Interviewer: How does a nanobody grip a surface where greasy helix and strand side chains lie among charged ones? That is the problem posed by this site on a DUF4406 domain-containing protein from Dyadobacter.

The target sequence is: MKKIYISGKITGVPIEQARAKFAEAERILMCSGMDPVNPMKNGLPETASWKEHMVEDIEMLLDCQAILMLSCWRTSKGAKIKKAIAEQMGMEILTFKERNIDQKNSGAIRQS

The starting nanobody, numbered sequentially along its chain, is: EVQLVESGGGLVQAGGSLRLSCVASGITFADNAVAWYRQPPGNERDWVATIADWLTLLADSVKGRFTVSRDNAKNTLYLQMNSLEPEDTATYYCWDMDKNIWGQGTLVTVSS

Modelled complex:
Amino acid sequence: MKKIYISGKITGVPIEQARAKFAEAERILMCSGMDPVNPMKNGLPETASWKEHMVEDIEMLLDCQAILMLSCWRTSKGAKIKKAIAEQMGMEILTFKERNIDQKNSGAIRQS
Amino acid sequence: EVQLVESGGGLVQAGGSLRLSCVASGITFADNAVAWYRQPPGNERDWVATIADWLTLLADSVKGRFTVSRDNAKNTLYLQMNSLEPEDTATYYCWDMDKNIWGQGTLVTVSS
């Protein structure tokens, strides 16, 4: 079963909204025969620093074969760093255009 | 009554192509995560492809050969299968992950 790291924006987003986005991706990956790795479940306390999160998250990422880039990753420093690590490690990069509304509006070209 | 109906299966020689369709009635696919699964004779169902608004996934065994898409105006999910191999022989099912509804399946037989 392929391990897929879920990467996206957490800092600067209401925590329950971030949890919901990551949980949705986790569900879709599980239902798609994959083994999702959700960094929202990294076991660190809510008081943990950004640096502490990044260290734990990179450890989790390095156990994966692929990374899934959620729609808001381009505005997240942490997600960009993890994407760069995944690229250098030769991991599969899973991404489609980020915002559903933009993809639906330009629809036929970008929607599969 | 909610139904998913697959079609387009048949007998094809190795190297050939088929396009499967899954038409939904009584529900709307547009905002749902929907998938193709297949069940080889005497085996469990295996995941093939998933499509959601912002994410398209393919199993490693079919990458480069299969493409998943949907037509929201026709409420239809498609699976384009190229370079078919005997190992692709299976009954193919569509699945609406959000409603947990399966179609009845369409048989694909790939001969050597």

Designer: It has to cover the nonpolar patches while finding partners for the polar groups it buries. All the structures and binding outcomes here come from computer models of the complex, not from measurement. Each mutant is built on and compared with the best design so far, the incumbent.

Interviewer: Take A30E/V34L/M97Y. What do the old residues touch?

Designer: The binder's A30 and V34, in CDR1, have no steady contact, while M97 in CDR3 rests on target C31. Predicted binding is essentially unchanged, so the starting design stays. Y97 covers target M30 and C31, but the nanobody shifts and gives up packing on target A25, I28 and L68. Gains and losses may cancel.

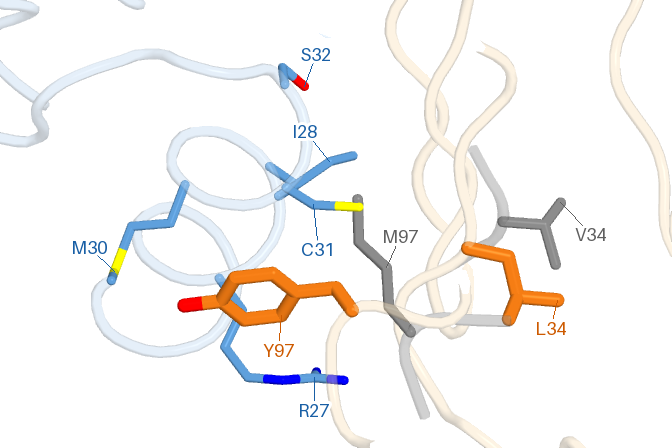
M97Y and V34L near target M30 and C31, with old side chains gray, new ones orange and target residues blue. Each close-up shows one of several predicted models, with close polar atoms joined by dashes; some don't hold up in repeat predictions, and the text doesn't count them.

Interviewer: What about D53E/T56N/D98G?

Designer: In CDR2, D53 grazes target N100 and T56 has no steady partner, while D98 in CDR3 forms a salt bridge with target R27. Computed binding goes down. The pose moves, E53 and N56 merely brush the target, and G98 holds nothing. Losing the charge pair is a plausible cause, though that swap isn't isolated.

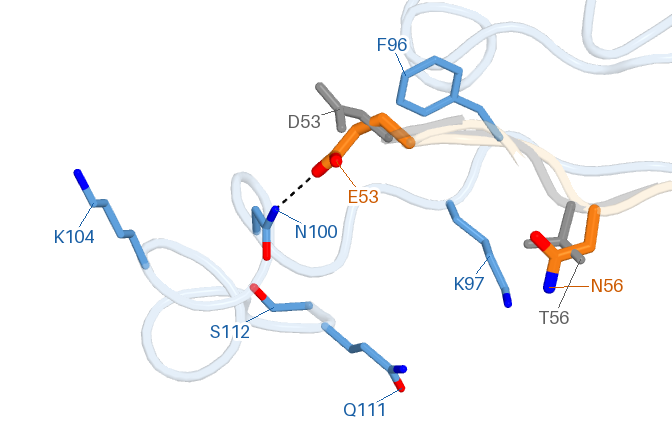
D53E and T56N with target K97 and N100.

Interviewer: And D53Y alone?

Designer: This replaces the aspartate that skims target N100. Predicted binding holds about level, and the swap isn't kept. The tyrosine lies against target R99, but covering a flexible, charged side chain apparently earns little.

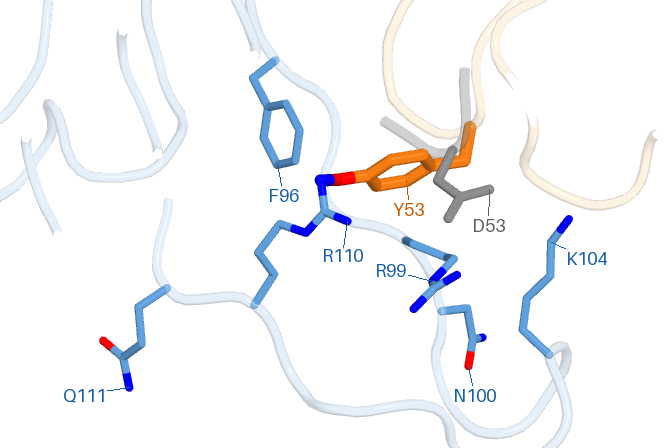
D53Y with target R99 and N100.

Interviewer: How does D53Y/M97W fare?

Designer: Along with that lightly engaged aspartate, it replaces the methionine on target C31. The pair is predicted to diminish binding. W97 covers target M30 and C31, but the pose shifts, binder W54 leaves target L70, and binder D60 loses its salt bridge to target K2. Since D53Y alone is neutral, the bulky tryptophan is the likelier cause.

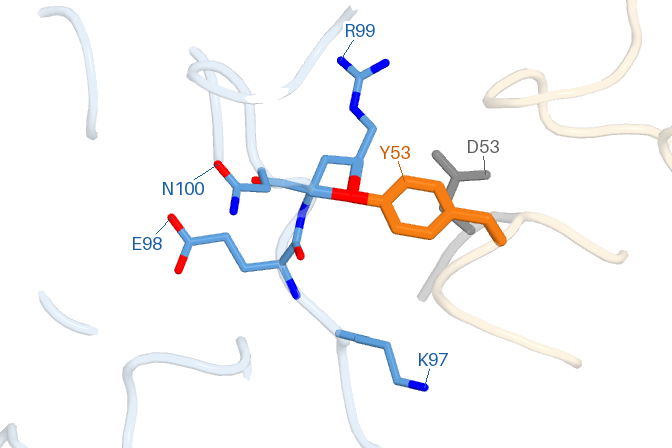
D53Y near target R99 and N100, with the old binder laid onto the new pose.

Interviewer: What happens with T50L/D53N?

Designer: The binder's T50, in CDR2, hydrogen-bonds to S32 on the target helix, and D53 has only its glancing contact. Computed binding goes down sharply. The model finds no convincing placement, so there are no new contacts to read. Leucine cannot replace threonine's hydrogen bond, which may matter, though the asparagine could contribute too.

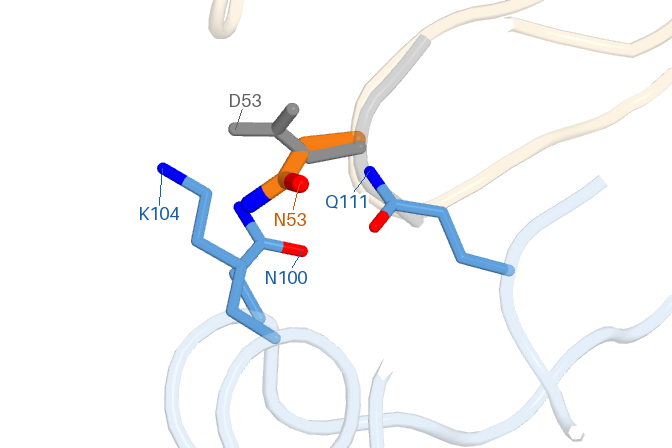
D53N near target N100 and K104, with the mutant laid onto the earlier design's pose.

Interviewer: And D53K/T56S?

Designer: That reverses the charge beside target N100 and trims a threonine with no steady contact. Predicted binding is about the same, so the incumbent stands. In a shifted pose, K53 finds no lasting partner and S56 just grazes target K97. The negative charge at 53 seems dispensable.

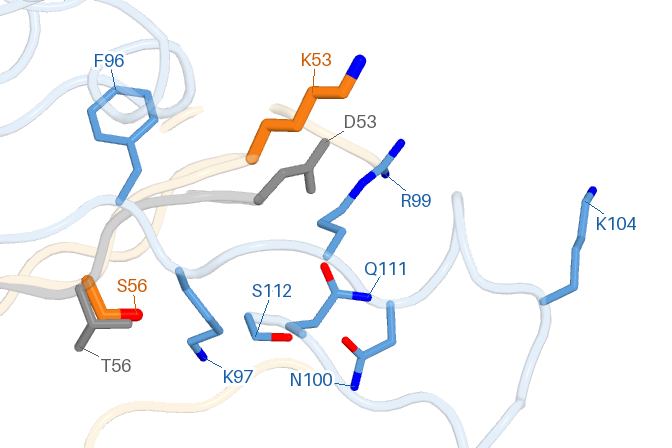
D53K and T56S with target K97 and N100.

Interviewer: What does L57M do?

Designer: L57, in CDR2, sits against target M34. With methionine there, predicted binding is reduced. It keeps M34 and also reaches target L29, so the contacts don't explain the drop. Perhaps the more flexible chain costs more to hold still than branched leucine does.

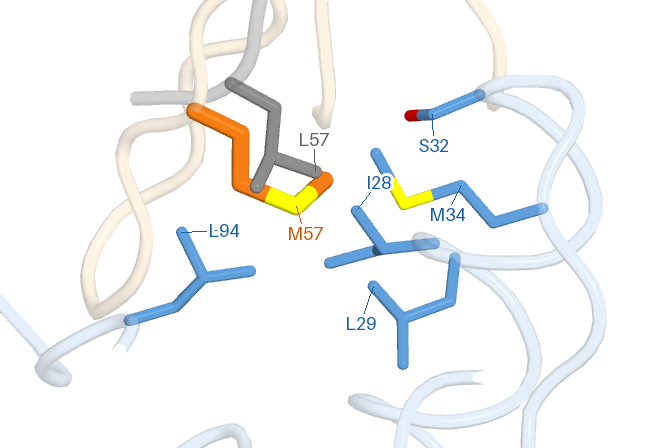
L57M with target L29 and M34.

Interviewer: How about I51L/L55P?

Designer: Both are in CDR2, where I51 has no steady target contact and L55 nestles against target L68. This mutant is predicted to diminish binding greatly, and no reliable pose emerges. Proline shortens the nonpolar reach and removes a backbone NH, so it may distort the loop, but I51L could also disturb the loop's support.

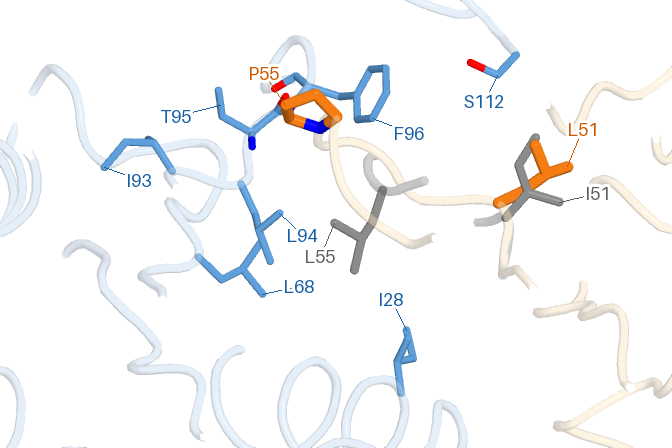
L55P and I51L near target L68, L94 and F96, with the mutant laid onto the earlier design's pose.

Interviewer: What about W54S/T56L?

Designer: The binder's W54, in CDR2, lies against target A25 and L70, while T56 has no lasting partner. Computed binding goes up, and this becomes the incumbent. S54 only skims target T95, F96 and K97, and L56 makes no steady contact. But the nanobody resettles: its A52 and L55 gain target F96, and its M97 backbone hydrogen-bonds to target R27. Binder D60 loses both its salt bridge to target K2 and its unfavorable closeness to E92. Removing the large ring may let CDR2 approach the strand, though the swaps aren't separated.

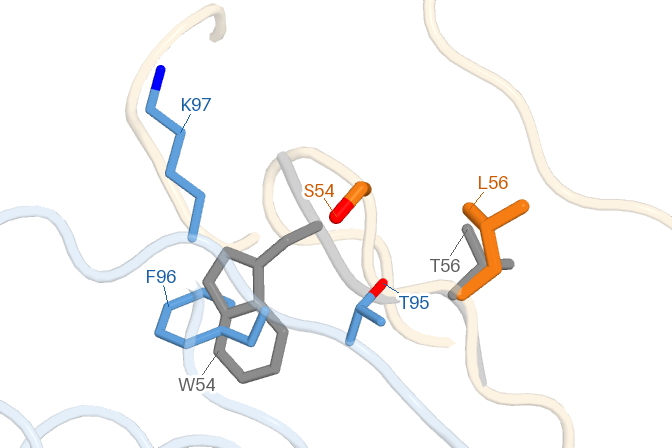
W54S and T56L with target T95, F96 and K97, the old binder laid onto the new pose.

Interviewer: From there, what comes of T50N/D53W/S54T?

Designer: T50 has its hydrogen bond to target S32, D53 now brushes target K97, and S54 skims T95 through K97. Predicted binding is severely reduced, with no trustworthy pose. Asparagine can hydrogen-bond, but its geometry differs from threonine's, and the other swaps add bulk near the strand. Any of them could be responsible.

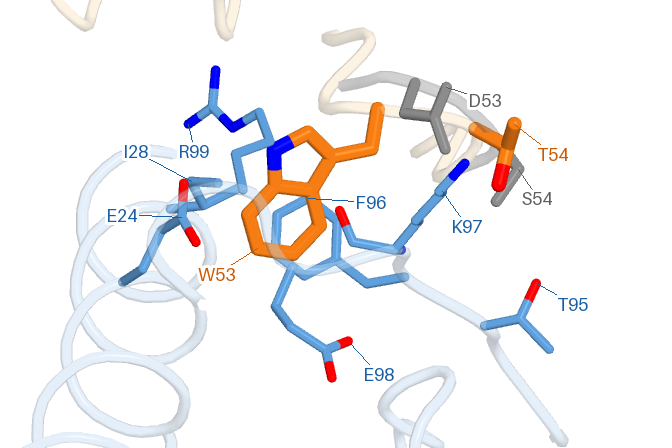
S54T and D53W near target T95, F96 and K97, with the mutant laid onto the earlier design's pose.

Interviewer: And A52I/S54R/L55Y?

Designer: The binder's A52 touches target I28 and F96, S54 lightly meets the strand's end, and L55 lies on target L68, L94 and F96. Computed binding goes down steeply. The nanobody adopts a different pose, with I52 on target I28 and C31 and Y55 on I28 and E98. R54 forms a salt bridge to target E98 and a backbone hydrogen bond to R99. These larger residues probably cannot fit the old arrangement, and the new bonds don't seem to repay the lost packing.

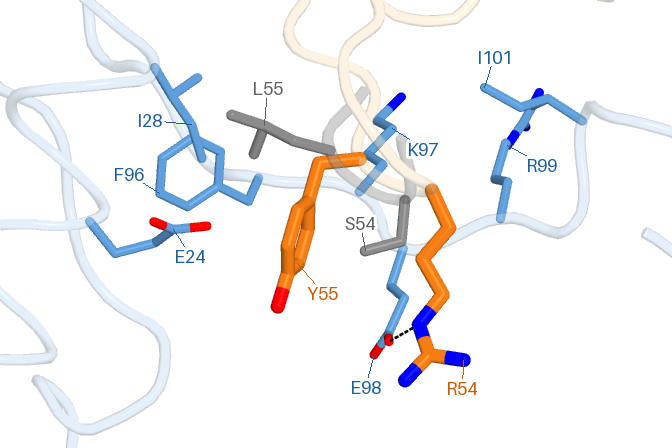
L55Y and S54R with target I28, E98 and R99, the old binder laid onto the new pose.

Interviewer: What does A33P do?

Designer: A33, in CDR1, rests on I28 of the target helix. Predicted binding is improved, and the proline is carried forward. The pose adjusts, with P33 still on I28, so the contacts alone don't account for the gain. The ring may stiffen CDR1 in a useful shape while offering a little more nonpolar surface.

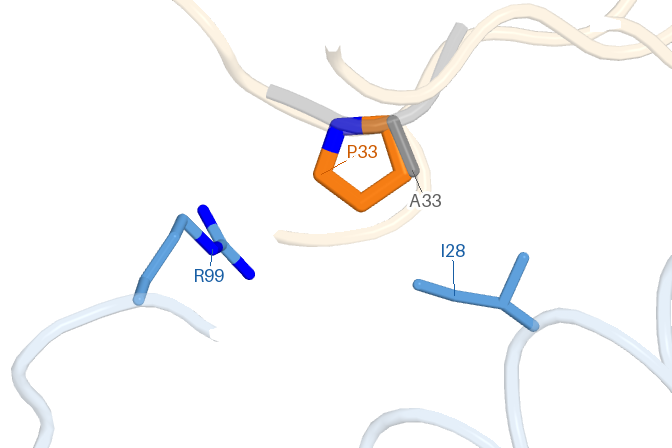
A33P with target I28 and R99.

Interviewer: And its neighbor, N32D?

Designer: The binder's N32 makes only slight contact with target R99. Computed binding hardly moves, so asparagine stays. D32 is just as loosely engaged and forms no salt bridge, suggesting that an opposite charge nearby is not enough without the right geometry.

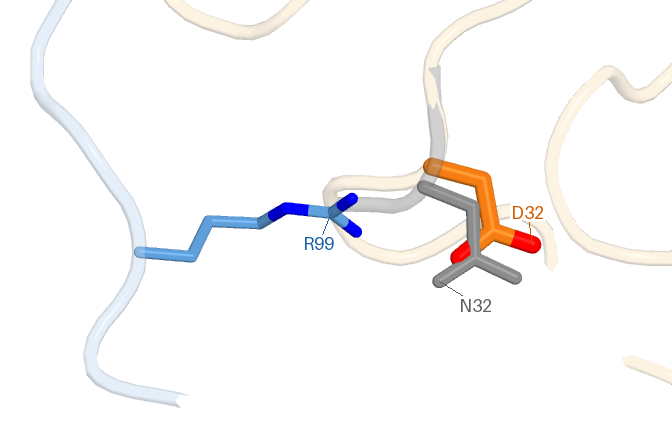
N32D with target R99.

Interviewer: What about T50R?

Designer: It replaces only the threonine bonded to target S32. The swap is predicted to diminish binding drastically, and the model cannot place the nanobody with confidence. Here the loss belongs to position 50 alone. Together with the leucine and asparagine mutants, it suggests that this spot needs a compact hydroxyl-bearing side chain.

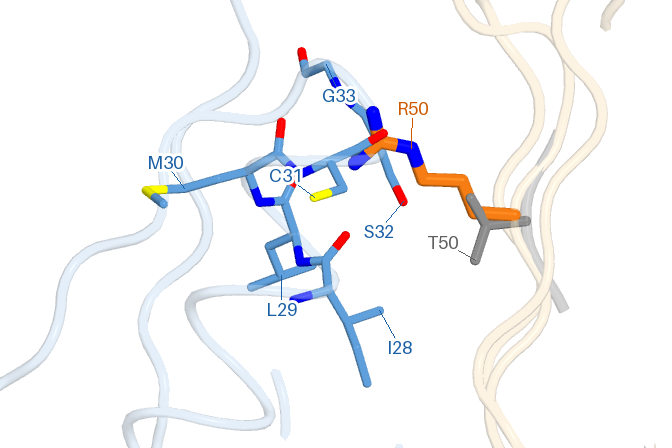
T50R near target C31 and S32, with the mutant laid onto the earlier design's pose.

Interviewer: How does A52V/S54W fare?

Designer: A52 sits against target I28 and F96, and S54 grazes target T95 through K97. Predicted binding is much reduced. The pose slips, V52 has no steady contact, and W54 leans on target K97. As with A52I/S54R/L55Y, added bulk may push CDR2 off F96, though I can't divide the blame between the positions.

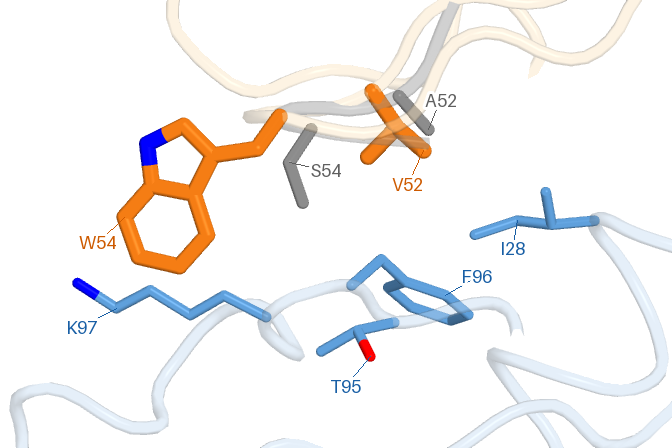
S54W and A52V with target I28, F96 and K97.

Interviewer: And V34L/D53S/S54G?

Designer: The binder's V34 has no steady contact, while D53 and S54 only brush the target's T95 to K97 stretch. Computed binding goes up, making this the incumbent. S53 forms a backbone-to-backbone hydrogen bond with target K97, and the G54 backbone bonds to target T95. L34 still has no steady partner. As the pose shifts, binder D31 gains a salt bridge to target R99 and L57 meets target L94, while A52 leaves I28. Smaller residues plausibly let the loop's backbone reach the target, but no single swap can claim the gain.

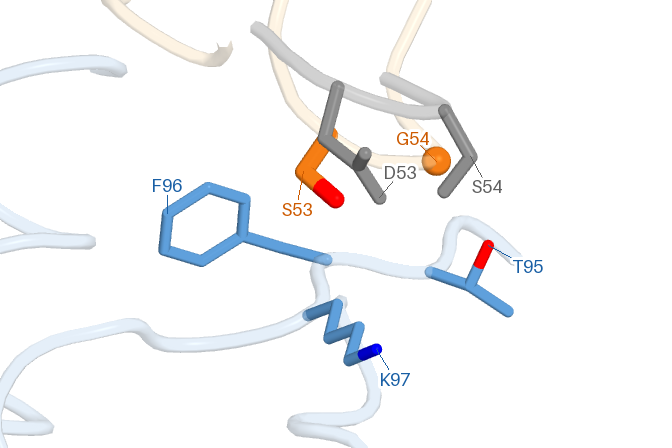
D53S and S54G with target T95, F96 and K97.

Interviewer: Which design comes out best overall?

Designer: That one, carrying A33P/V34L/D53S/W54G/T56L relative to the start. Its predicted binding is greatly improved, and the modeled interface is confident.

Its sequence is: EVQLVESGGGLVQAGGSLRLSCVASGITFADNPLAWYRQPPGNERDWVATIASGLLLLADSVKGRFTVSRDNAKNTLYLQMNSLEPEDTATYYCWDMDKNIWGQGTLVTVSS

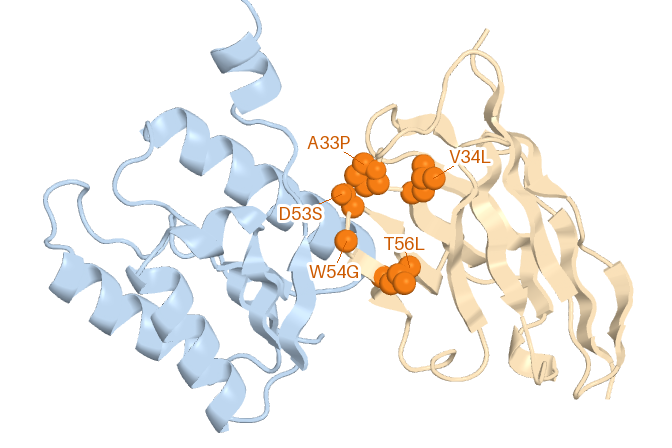
The whole final complex, with the target pale blue, the binder pale orange and side chains that differ from the start as orange spheres.

Interviewer: So what does this target want from a binder?

Designer: Along the target helix, the predictions favor threonine at binder position 50 for S32 and proline at 33 against I28. Around them, the binder's framework Y37 bonds to the backbone of target C31, W47 covers S32 and M34, and W95 and M97 supply nonpolar contact with C31.

At the target's strands, they favor a compact CDR2: alanine at 52 against F96, serine and glycine at 53 and 54 for backbone hydrogen bonds, and leucines at 55 and 57 on the L68, L94 and F96 patch. The binder's acidic D31 and D98 pair with target R99.

They argue against replacing T50, enlarging 52 or 54, or putting methionine at 57. Less certainly, they disfavor proline or tyrosine at 55, tryptophan at 97 and losing the acid at 98. Close fit appears to count for more here than extra side-chain bulk.